Editing a minibinder against a surface layer protein

The site on this target, a surface layer protein A domain-containing protein from Secundilactobacillus kimchicus, poses a mixed chemical problem. Its strands present threonines beside aromatic and aliphatic side chains, while a neighbouring loop offers small nonpolar groups, an aspartate and exposed backbone. A binder has to cover greasy surface without leaving buried polar groups unpaired.

Target sequence: MKKSVLATLALSAGLVGGLISTQSASAKTTYVSAMPKAFRHTWYRGNQSLRFTAHTWANGVKGQKFAYVAKFKKVIRFKIKGGYEYIPAVNADVPAFVVKHNHLYAKNQQDGWDRYHR

Starting binder, 63 residues: SFRKRIKAMSSVEEILAYTREVLRERAGSPGLKQDASELLQAAVDKIDDPADGKRVLEVVRGV

Co-folded model of the target and the binder:
Amino acid sequence: MKKSVLATLALSAGLVGGLISTQSASAKTTYVSAMPKAFRHTWYRGNQSLRFTAHTWANGVKGQKFAYVAKFKKVIRFKIKGGYEYIPAVNADVPAFVVKHNHLYAKNQQDGWDRYHR
Amino acid sequence: SFRKRIKAMSSVEEILAYTREVLRERAGSPGLKQDASELLQAAVDKIDDPADGKRVLEVVRGV
Repeated sequence: MKKSVLATLALSAGLVGGLISTQSASAKTTYVSAMPKAFRHTWYRGNQSLRFTAHTWANGVKGQKFAYVAKFKKVIRFKIKGGYEYIPAVNADVPAFVVKHNHLYAKNQQDGWDRYHR
Repeated sequence: SFRKRIKAMSSVEEILAYTREVLRERAGSPGLKQDASELLQAAVDKIDDPADGKRVLEVVRGV
């Protein structure tokens, strides 16, 4: 009874142990090499503009040339309740970003979200 | 340079300790945010495990 359950658990634990090791911390957080296509637009919030490409982001004023374009090679994707946040690995100040229902959300300094539209 | 130092390190714990040390040593300096940016990019380039890369991000965001 306990021996057969233990042997089953030991065999499963051997395989699951390897899977659990790979599924725990690593599965919740990944590197991705580009911002997903859903981000790759120009987004607006009041007089503010944001633009993503696969490997750049830019922040500026609506109707004006972007003065600052930042390049990145890696994006940190991590799981949150209801989806994933994306952080281009550029600098200490870059927000976490989410796209949902054709809106871009940028995490602000108060742990709220600034909502941008296309 | 931060990148040269980080490339020579053999563990994530060493990179984290170095990052914390640099940020403590330079606290209050006008170049701290630029230093944090360079540390983050160097660390993420070196560190293969994204969970560990995120740990460096969490350290630099404390500035």

All structures and outcomes here are computed predictions, and none comes from an assay.

In the starting model, the binder's helix 3 runs along the target loop from Ala89 to Asp93 and reaches Lys74, while helix 4 crosses the target strands carrying Thr29, Tyr31, Ile76, Phe78 and Ile87. Each trial edits the parent, meaning the best design so far, and is judged against it.

Trial 1 changes binder alanine 36 to histidine. The predicted effect on binding, judged against the parent, is a large reduction. Ala36, in helix 3, only grazes target Ala92, and the histidine variant cannot be placed reliably on the target. The gap beside the loop may be too narrow for an imidazole ring. The edit is dropped.

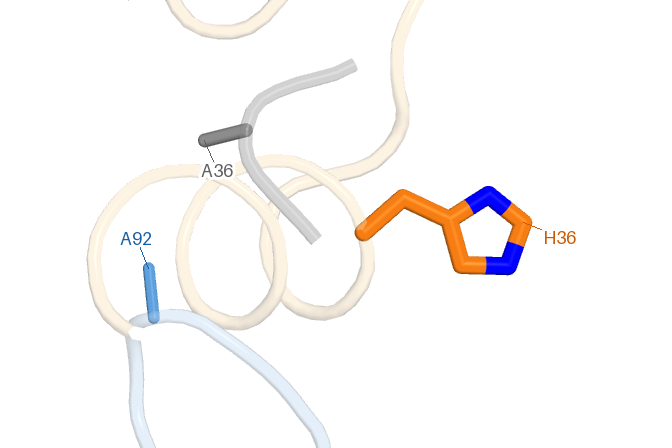
Alanine 36 to histidine, laid onto the parent's pose near target Ala92, with the old side chain gray, the new one orange and target residues blue. Dashes in these pictures mark polar contacts in a single prediction; some don't hold up in repeat predictions, and the text doesn't count them.

Trial 2 takes proline 50 to glutamine. Predicted consequence: greatly weakened binding. Pro50, early in helix 4, rests against target Thr29, Thr30 and Tyr31, whereas the variant finds no dependable binding mode. A flexible polar chain plausibly replaces neither the ring's compact surface nor its restraint on the backbone. The parent stands.

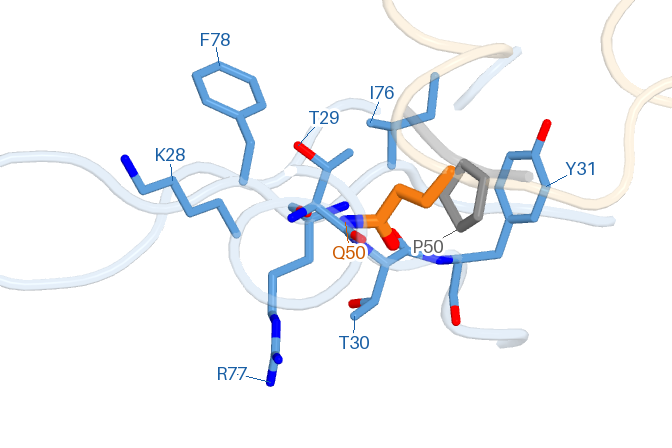
Proline 50 to glutamine, laid onto the parent's pose among target residues including Thr29, Thr30 and Tyr31.

In trial 3, glycine 53 to phenylalanine is expected to impair binding severely. Gly53, in helix 4, lies just within reach of target Tyr31 and Ile76. With phenylalanine the complex becomes uncertain, which suggests that a large ring does not fit between helix and strands, however hydrophobic its neighbours. The edit is discarded.

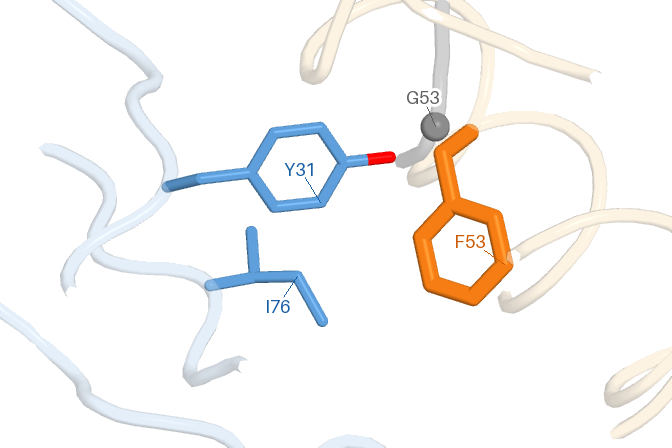
Glycine 53 to phenylalanine, with target Tyr31 and Ile76.

The trial 4 variant, proline 50 to isoleucine with leucine 57 to valine, is predicted to be strongly affinity-lowering. In the parent, Pro50 covers target Thr29 through Tyr31, and Leu57, further along helix 4, meets target Ile76 and Ile87. No reliable pose remains. Both replacements are nonpolar but beta-branched, so shape may be at fault, though their effects cannot be separated. Neither is kept.

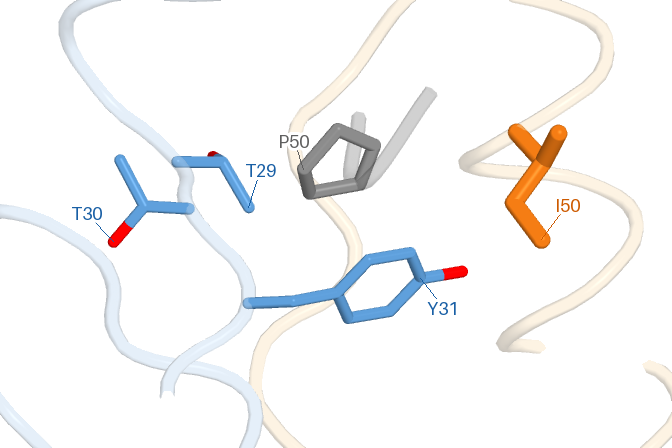
Proline 50 to isoleucine, laid onto the parent's pose by target Thr29, Thr30 and Tyr31.

In trial 5, the computed effect of leucine 40 to phenylalanine on binding is positive. Leu40, in helix 3, contacts target Asn91; Phe40 keeps that contact and extends to target Ile76 and Ala89. The broader ring seems to fill space between strand and loop. Binder Ser37 moves its hydrogen bond from the backbone of target Val90 to that of Ala92. The gain comes despite binder Asp45 losing its salt bridge to target Lys73, and binder Lys54 leaving target Thr29. This variant becomes the parent.

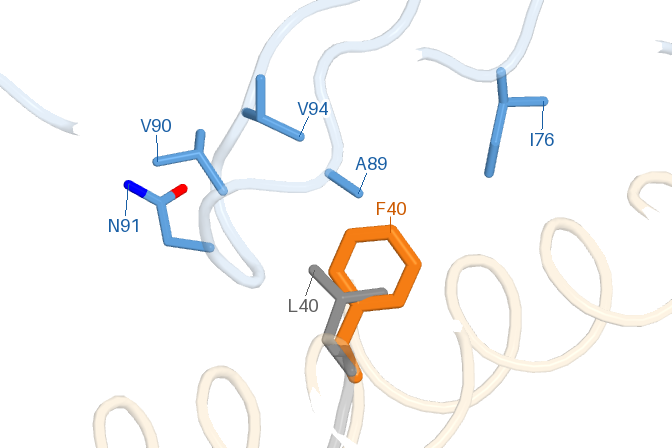
Leucine 40 to phenylalanine, with target Ile76, Ala89, Val90, Asn91 and Val94.

Trial 6 makes two edits to the binder: alanine 36 to aspartate and proline 50 to aspartate. The modelled outcome for binding is a steep decline. Ala36 sits close to target Ala92 and Pro50 against the target's Tyr31 strand, but the variant has no settled placement. Stripping water from a carboxylate could be costly at either position. Both edits are dropped.

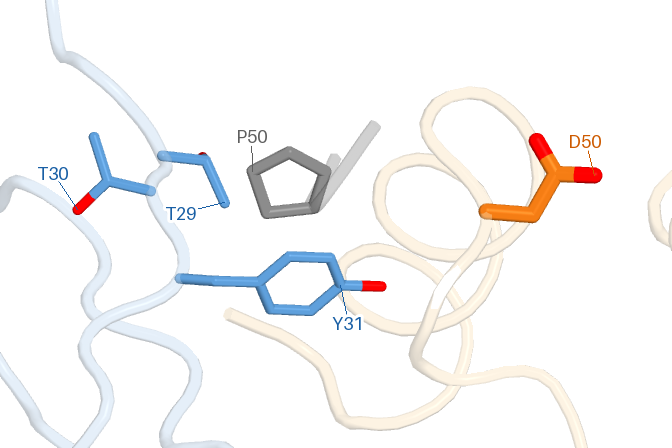
Proline 50 to aspartate, laid onto the parent's pose by target Thr29, Thr30 and Tyr31.

Trial 7 pairs valine 44 to glutamine with proline 50 to valine. Against the parent, the predicted effect is a large reduction in binding. Val44, in helix 3, nestles among target Tyr31, Lys74 and Ala89, and its backbone hydrogen-bonds to that lysine. The variant cannot be positioned with confidence. Glutamine may be too polar for this patch, but losing Pro50 could suffice. The parent is unchanged.

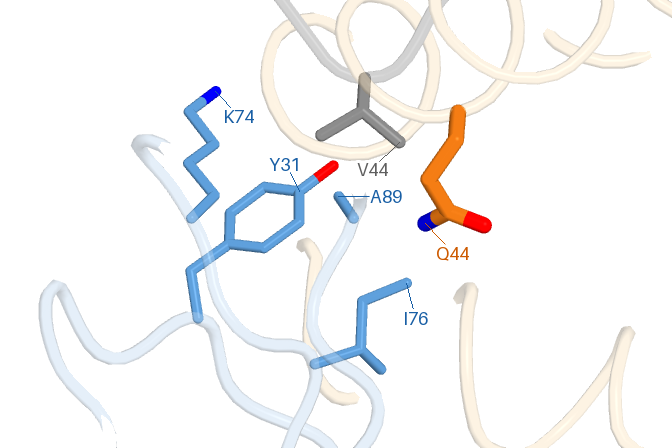
Valine 44 to glutamine, laid onto the parent's pose among target Tyr31, Lys74, Ile76 and Ala89.

Trial 8 changes alanine 51 to isoleucine. Computed consequence: much weaker binding. Ala51, in helix 4, sets its methyl group against target Thr29, and isoleucine leaves no trustworthy pose. A bulky branched side chain probably crowds this end of the helix away from the strand. Alanine stays.

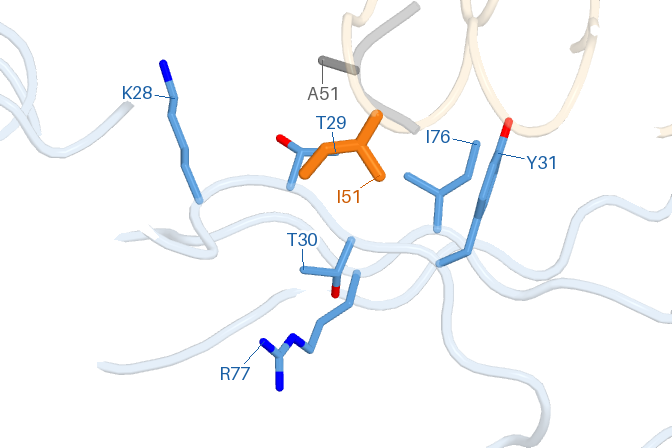
Alanine 51 to isoleucine, laid onto the parent's pose near target Lys28, Thr29, Thr30 and Tyr31.

In trial 9, valine 60 to threonine with glycine 62 to aspartate is expected to impair binding. Val60, in helix 4, leans on target Ala92, which the more polar Thr60 only brushes. Binder position 62, in the terminal loop, makes no steady target contact with either residue. The loosened nonpolar contact is a plausible cause, although aspartate could also disturb the helix end. Neither edit is kept.

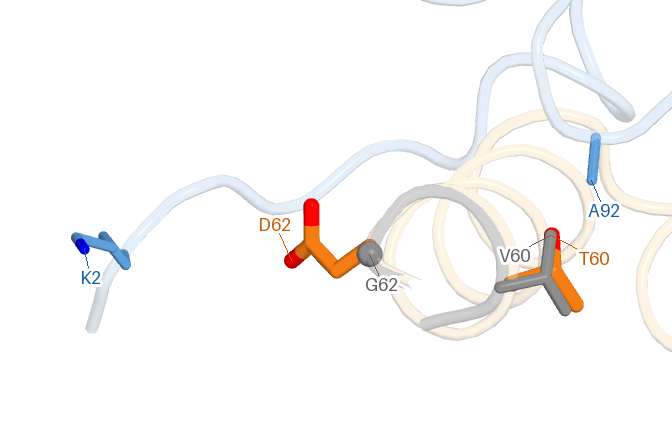
Valine 60 to threonine and glycine 62 to aspartate, with target Lys2 and Ala92.

The trial 10 variant, leucine 57 to glutamine with arginine 61 to methionine, is modelled as sharply affinity-lowering. In the parent's helix 4, Leu57 lies against target Ile87, while Arg61 skims target Ile87, Ala92 and Val94. The variant's placement is unresolved. An amide facing isoleucine looks unfavorable, but the methionine may contribute too. The parent stands.

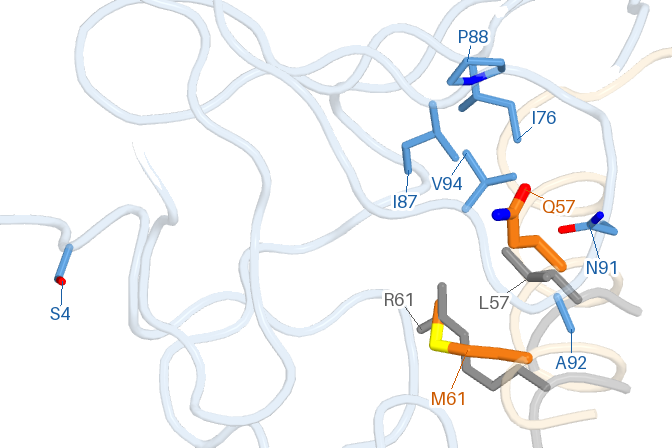
Leucine 57 to glutamine and arginine 61 to methionine, with target residues including Ile76, Ile87, Ala92 and Val94.

In trial 11, the predicted effect of phenylalanine 40 to leucine with glutamine 41 to serine on binding is strongly negative. Phe40 spans target Ile76, Ala89 and Asn91, and its helix neighbour Gln41 touches target Val90 and hydrogen-bonds to its backbone. No dependable complex emerges. Since the starting design forms an interface with Leu40, the shorter serine probably adds to the cost of losing the ring. Both edits are discarded.

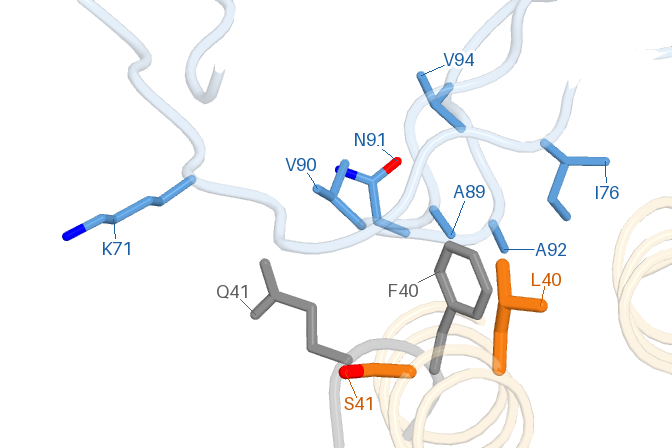
Phenylalanine 40 to leucine and glutamine 41 to serine, with target residues including Ile76, Ala89, Val90 and Asn91.

Trial 12 brings two edits to helix 4: lysine 54 to arginine and valine 60 to tryptophan. The computed outcome for binding is a large decline. Arg54 retains lysine's contacts with target Ile76 and Phe78 and adds Thr29. Trp60 stays on target Ala92 and gains a hydrogen bond to Asp93. These local gains do not explain the result. However, binder Phe40 loses target Ile76, and binder Ser37 switches back from the target's Ala92 backbone to Val90, so the added bulk may displace helix 3. The parent is retained.

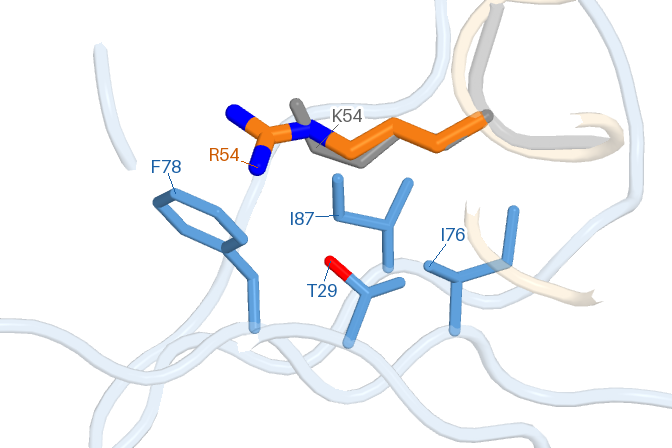
Lysine 54 to arginine, with target Thr29, Ile76, Phe78 and Ile87.

Trial 13 combines proline 50 to leucine with alanine 51 to threonine. Relative to the parent, the expected effect on binding is a severe reduction. Both original residues meet target Thr29, with Pro50 also covering target Thr30 and Tyr31. The variant has no credible pose, consistent with a close fit that tolerates little extra bulk. Neither edit is carried forward.

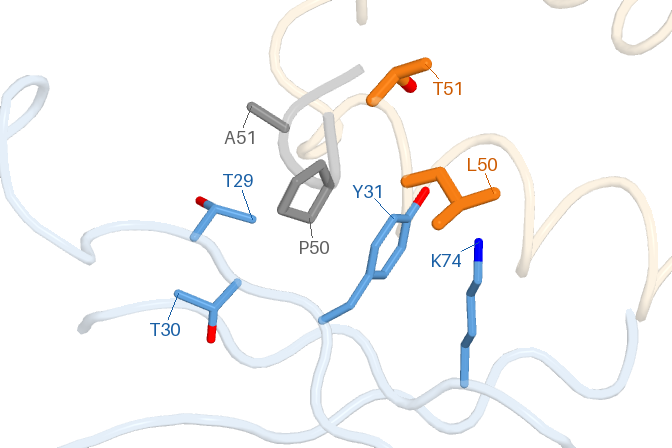
Proline 50 to leucine and alanine 51 to threonine, laid onto the parent's pose by target Thr29, Thr30, Tyr31 and Lys74.

Trial 14 takes glycine 53 to alanine and lysine 54 to arginine. Predicted consequence: strengthened binding. Ala53 settles against target Tyr31, which glycine hardly reaches. Arg54 holds target Ile76 and Phe78 and adds Ile87, and binder Pro50 gains target Ile76. A methyl may fill a gap too small for phenylalanine while steadying the helix, and arginine offers a broader surface than lysine. Neither edit earns the credit alone, but arginine's presence here points toward tryptophan as the trouble in trial 12. Both edits enter the parent.

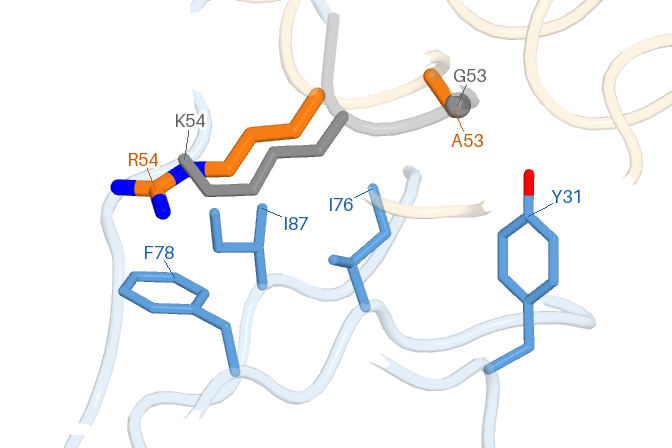
Glycine 53 to alanine and lysine 54 to arginine, with target Tyr31, Ile76, Phe78 and Ile87.

In trial 15, serine 37 to alanine with phenylalanine 40 to glutamine is predicted to impair binding greatly. Ser37, in helix 3, contacts target Asn91 and hydrogen-bonds to the Ala92 backbone, while Phe40 bridges the target's strand and loop. The variant cannot be placed reliably. Loss of the hydroxyl, the aromatic surface or both could account for this. The parent stands.

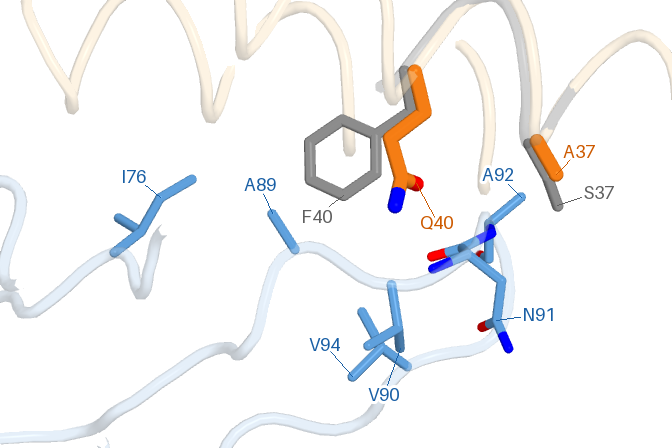
Serine 37 to alanine and phenylalanine 40 to glutamine, laid onto the parent's pose near target Ile76, Ala89, Asn91 and Ala92.

The trial 16 variant, lysine 33 to arginine with arginine 61 to glutamine, is computed to be affinity-enhancing. Arg33, in helix 3, preserves the salt bridge to target Asp93. Where Arg61 only brushes target Ala92 and Val94, Gln61 hydrogen-bonds to the backbone of both, although binder Gln41 loses its packing against target Val90. An amide can both donate and accept hydrogen bonds, which may suit this loop, but its contribution is not isolated. The variant becomes the parent.

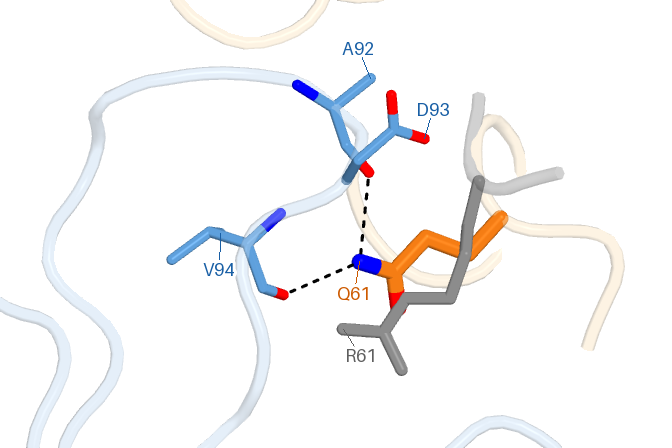
Arginine 61 to glutamine, with target Ala92, Asp93 and Val94.

In trial 18, the modelled effect of isoleucine 47 to valine with glutamine 61 to arginine
on binding is discussed after its predecessor.

Correction of order: trial 17 comes first.

In trial 17, the modelled effect of proline 50 to tyrosine on binding is strongly negative. Pro50 now fits against target Thr29, Thr30, Tyr31 and Ile76, and tyrosine yields no convincing complex. An aromatic ring appears no better able than glutamine to reproduce proline's compact, rigid shape. Proline stays.

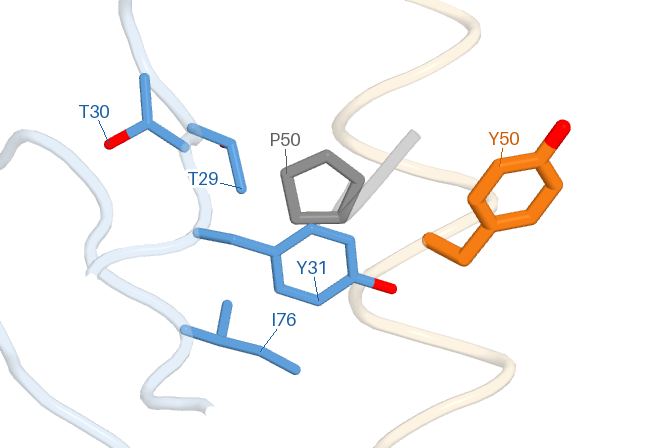
Proline 50 to tyrosine, laid onto the parent's pose by target Thr29, Thr30, Tyr31 and Ile76.

Trial 18 makes two edits: isoleucine 47 to valine and glutamine 61 to arginine. The predicted outcome for binding is a large decline. Binder position 47, in the loop between helices 3 and 4, keeps its backbone hydrogen bond to target Tyr31. Arg61 still bonds to the target backbone at Val94 but no longer at Ala92. Binder Arg54 also loses target Ile76, and binder Leu57 loses target Val94. This fits a preference for glutamine at 61, though valine may share the blame. Both edits are dropped.

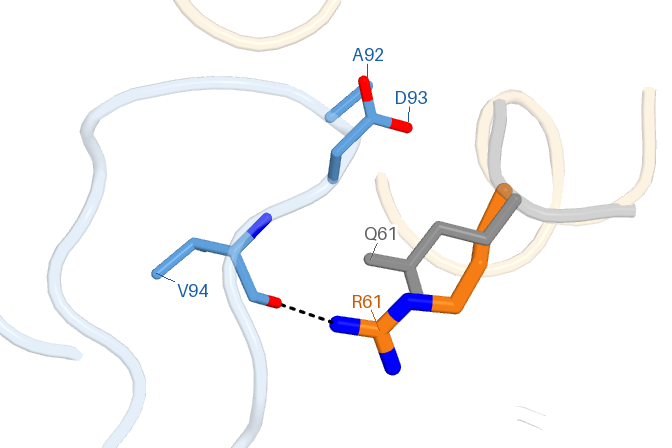
Glutamine 61 to arginine, with target Ala92, Asp93 and Val94.

The best design overall is the trial 16 variant, which differs from the start by Arg33, Phe40, Ala53, Arg54 and Gln61. It is predicted to bind far better than the starting design, with a confidently modelled interface.

Final sequence: SFRKRIKAMSSVEEILAYTREVLRERAGSPGLRQDASELFQAAVDKIDDPADARRVLEVVQGV

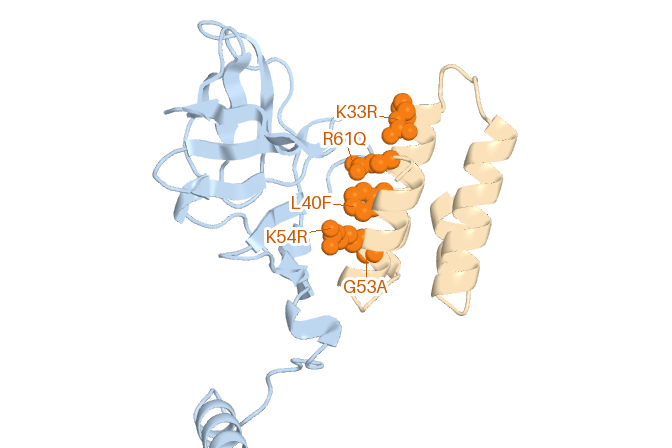
The whole final complex, with the target pale blue, the binder pale orange and the side chains that differ from the start as orange spheres.

Against the target's strands, the predictions favor compact binder residues: proline at 50 and alanines at 51 and 53, fitted to the stretch from target Thr29 to Tyr31. Around them they favor nonpolar cover, with an aromatic ring at 40 reaching target Ile76, Ala89 and Asn91, aliphatic side chains at 44, 57 and 60, and arginine at 54 lying across target Ile76 and Phe78. Along the target's loop, the favored design pairs exposed backbone with Ser37, Gln41 and Gln61, and sets a positive charge at 33 opposite target Asp93.

The predictions argue most directly against replacing binder Pro50 or putting bulky side chains at 36, 51 or 53. On the less separable evidence of paired edits, they also disfavor polar residues at 40, 44, 57 and 60, tryptophan at 60, and giving up the hydrogen bonds that 37, 41 and 61 make to the target's backbone.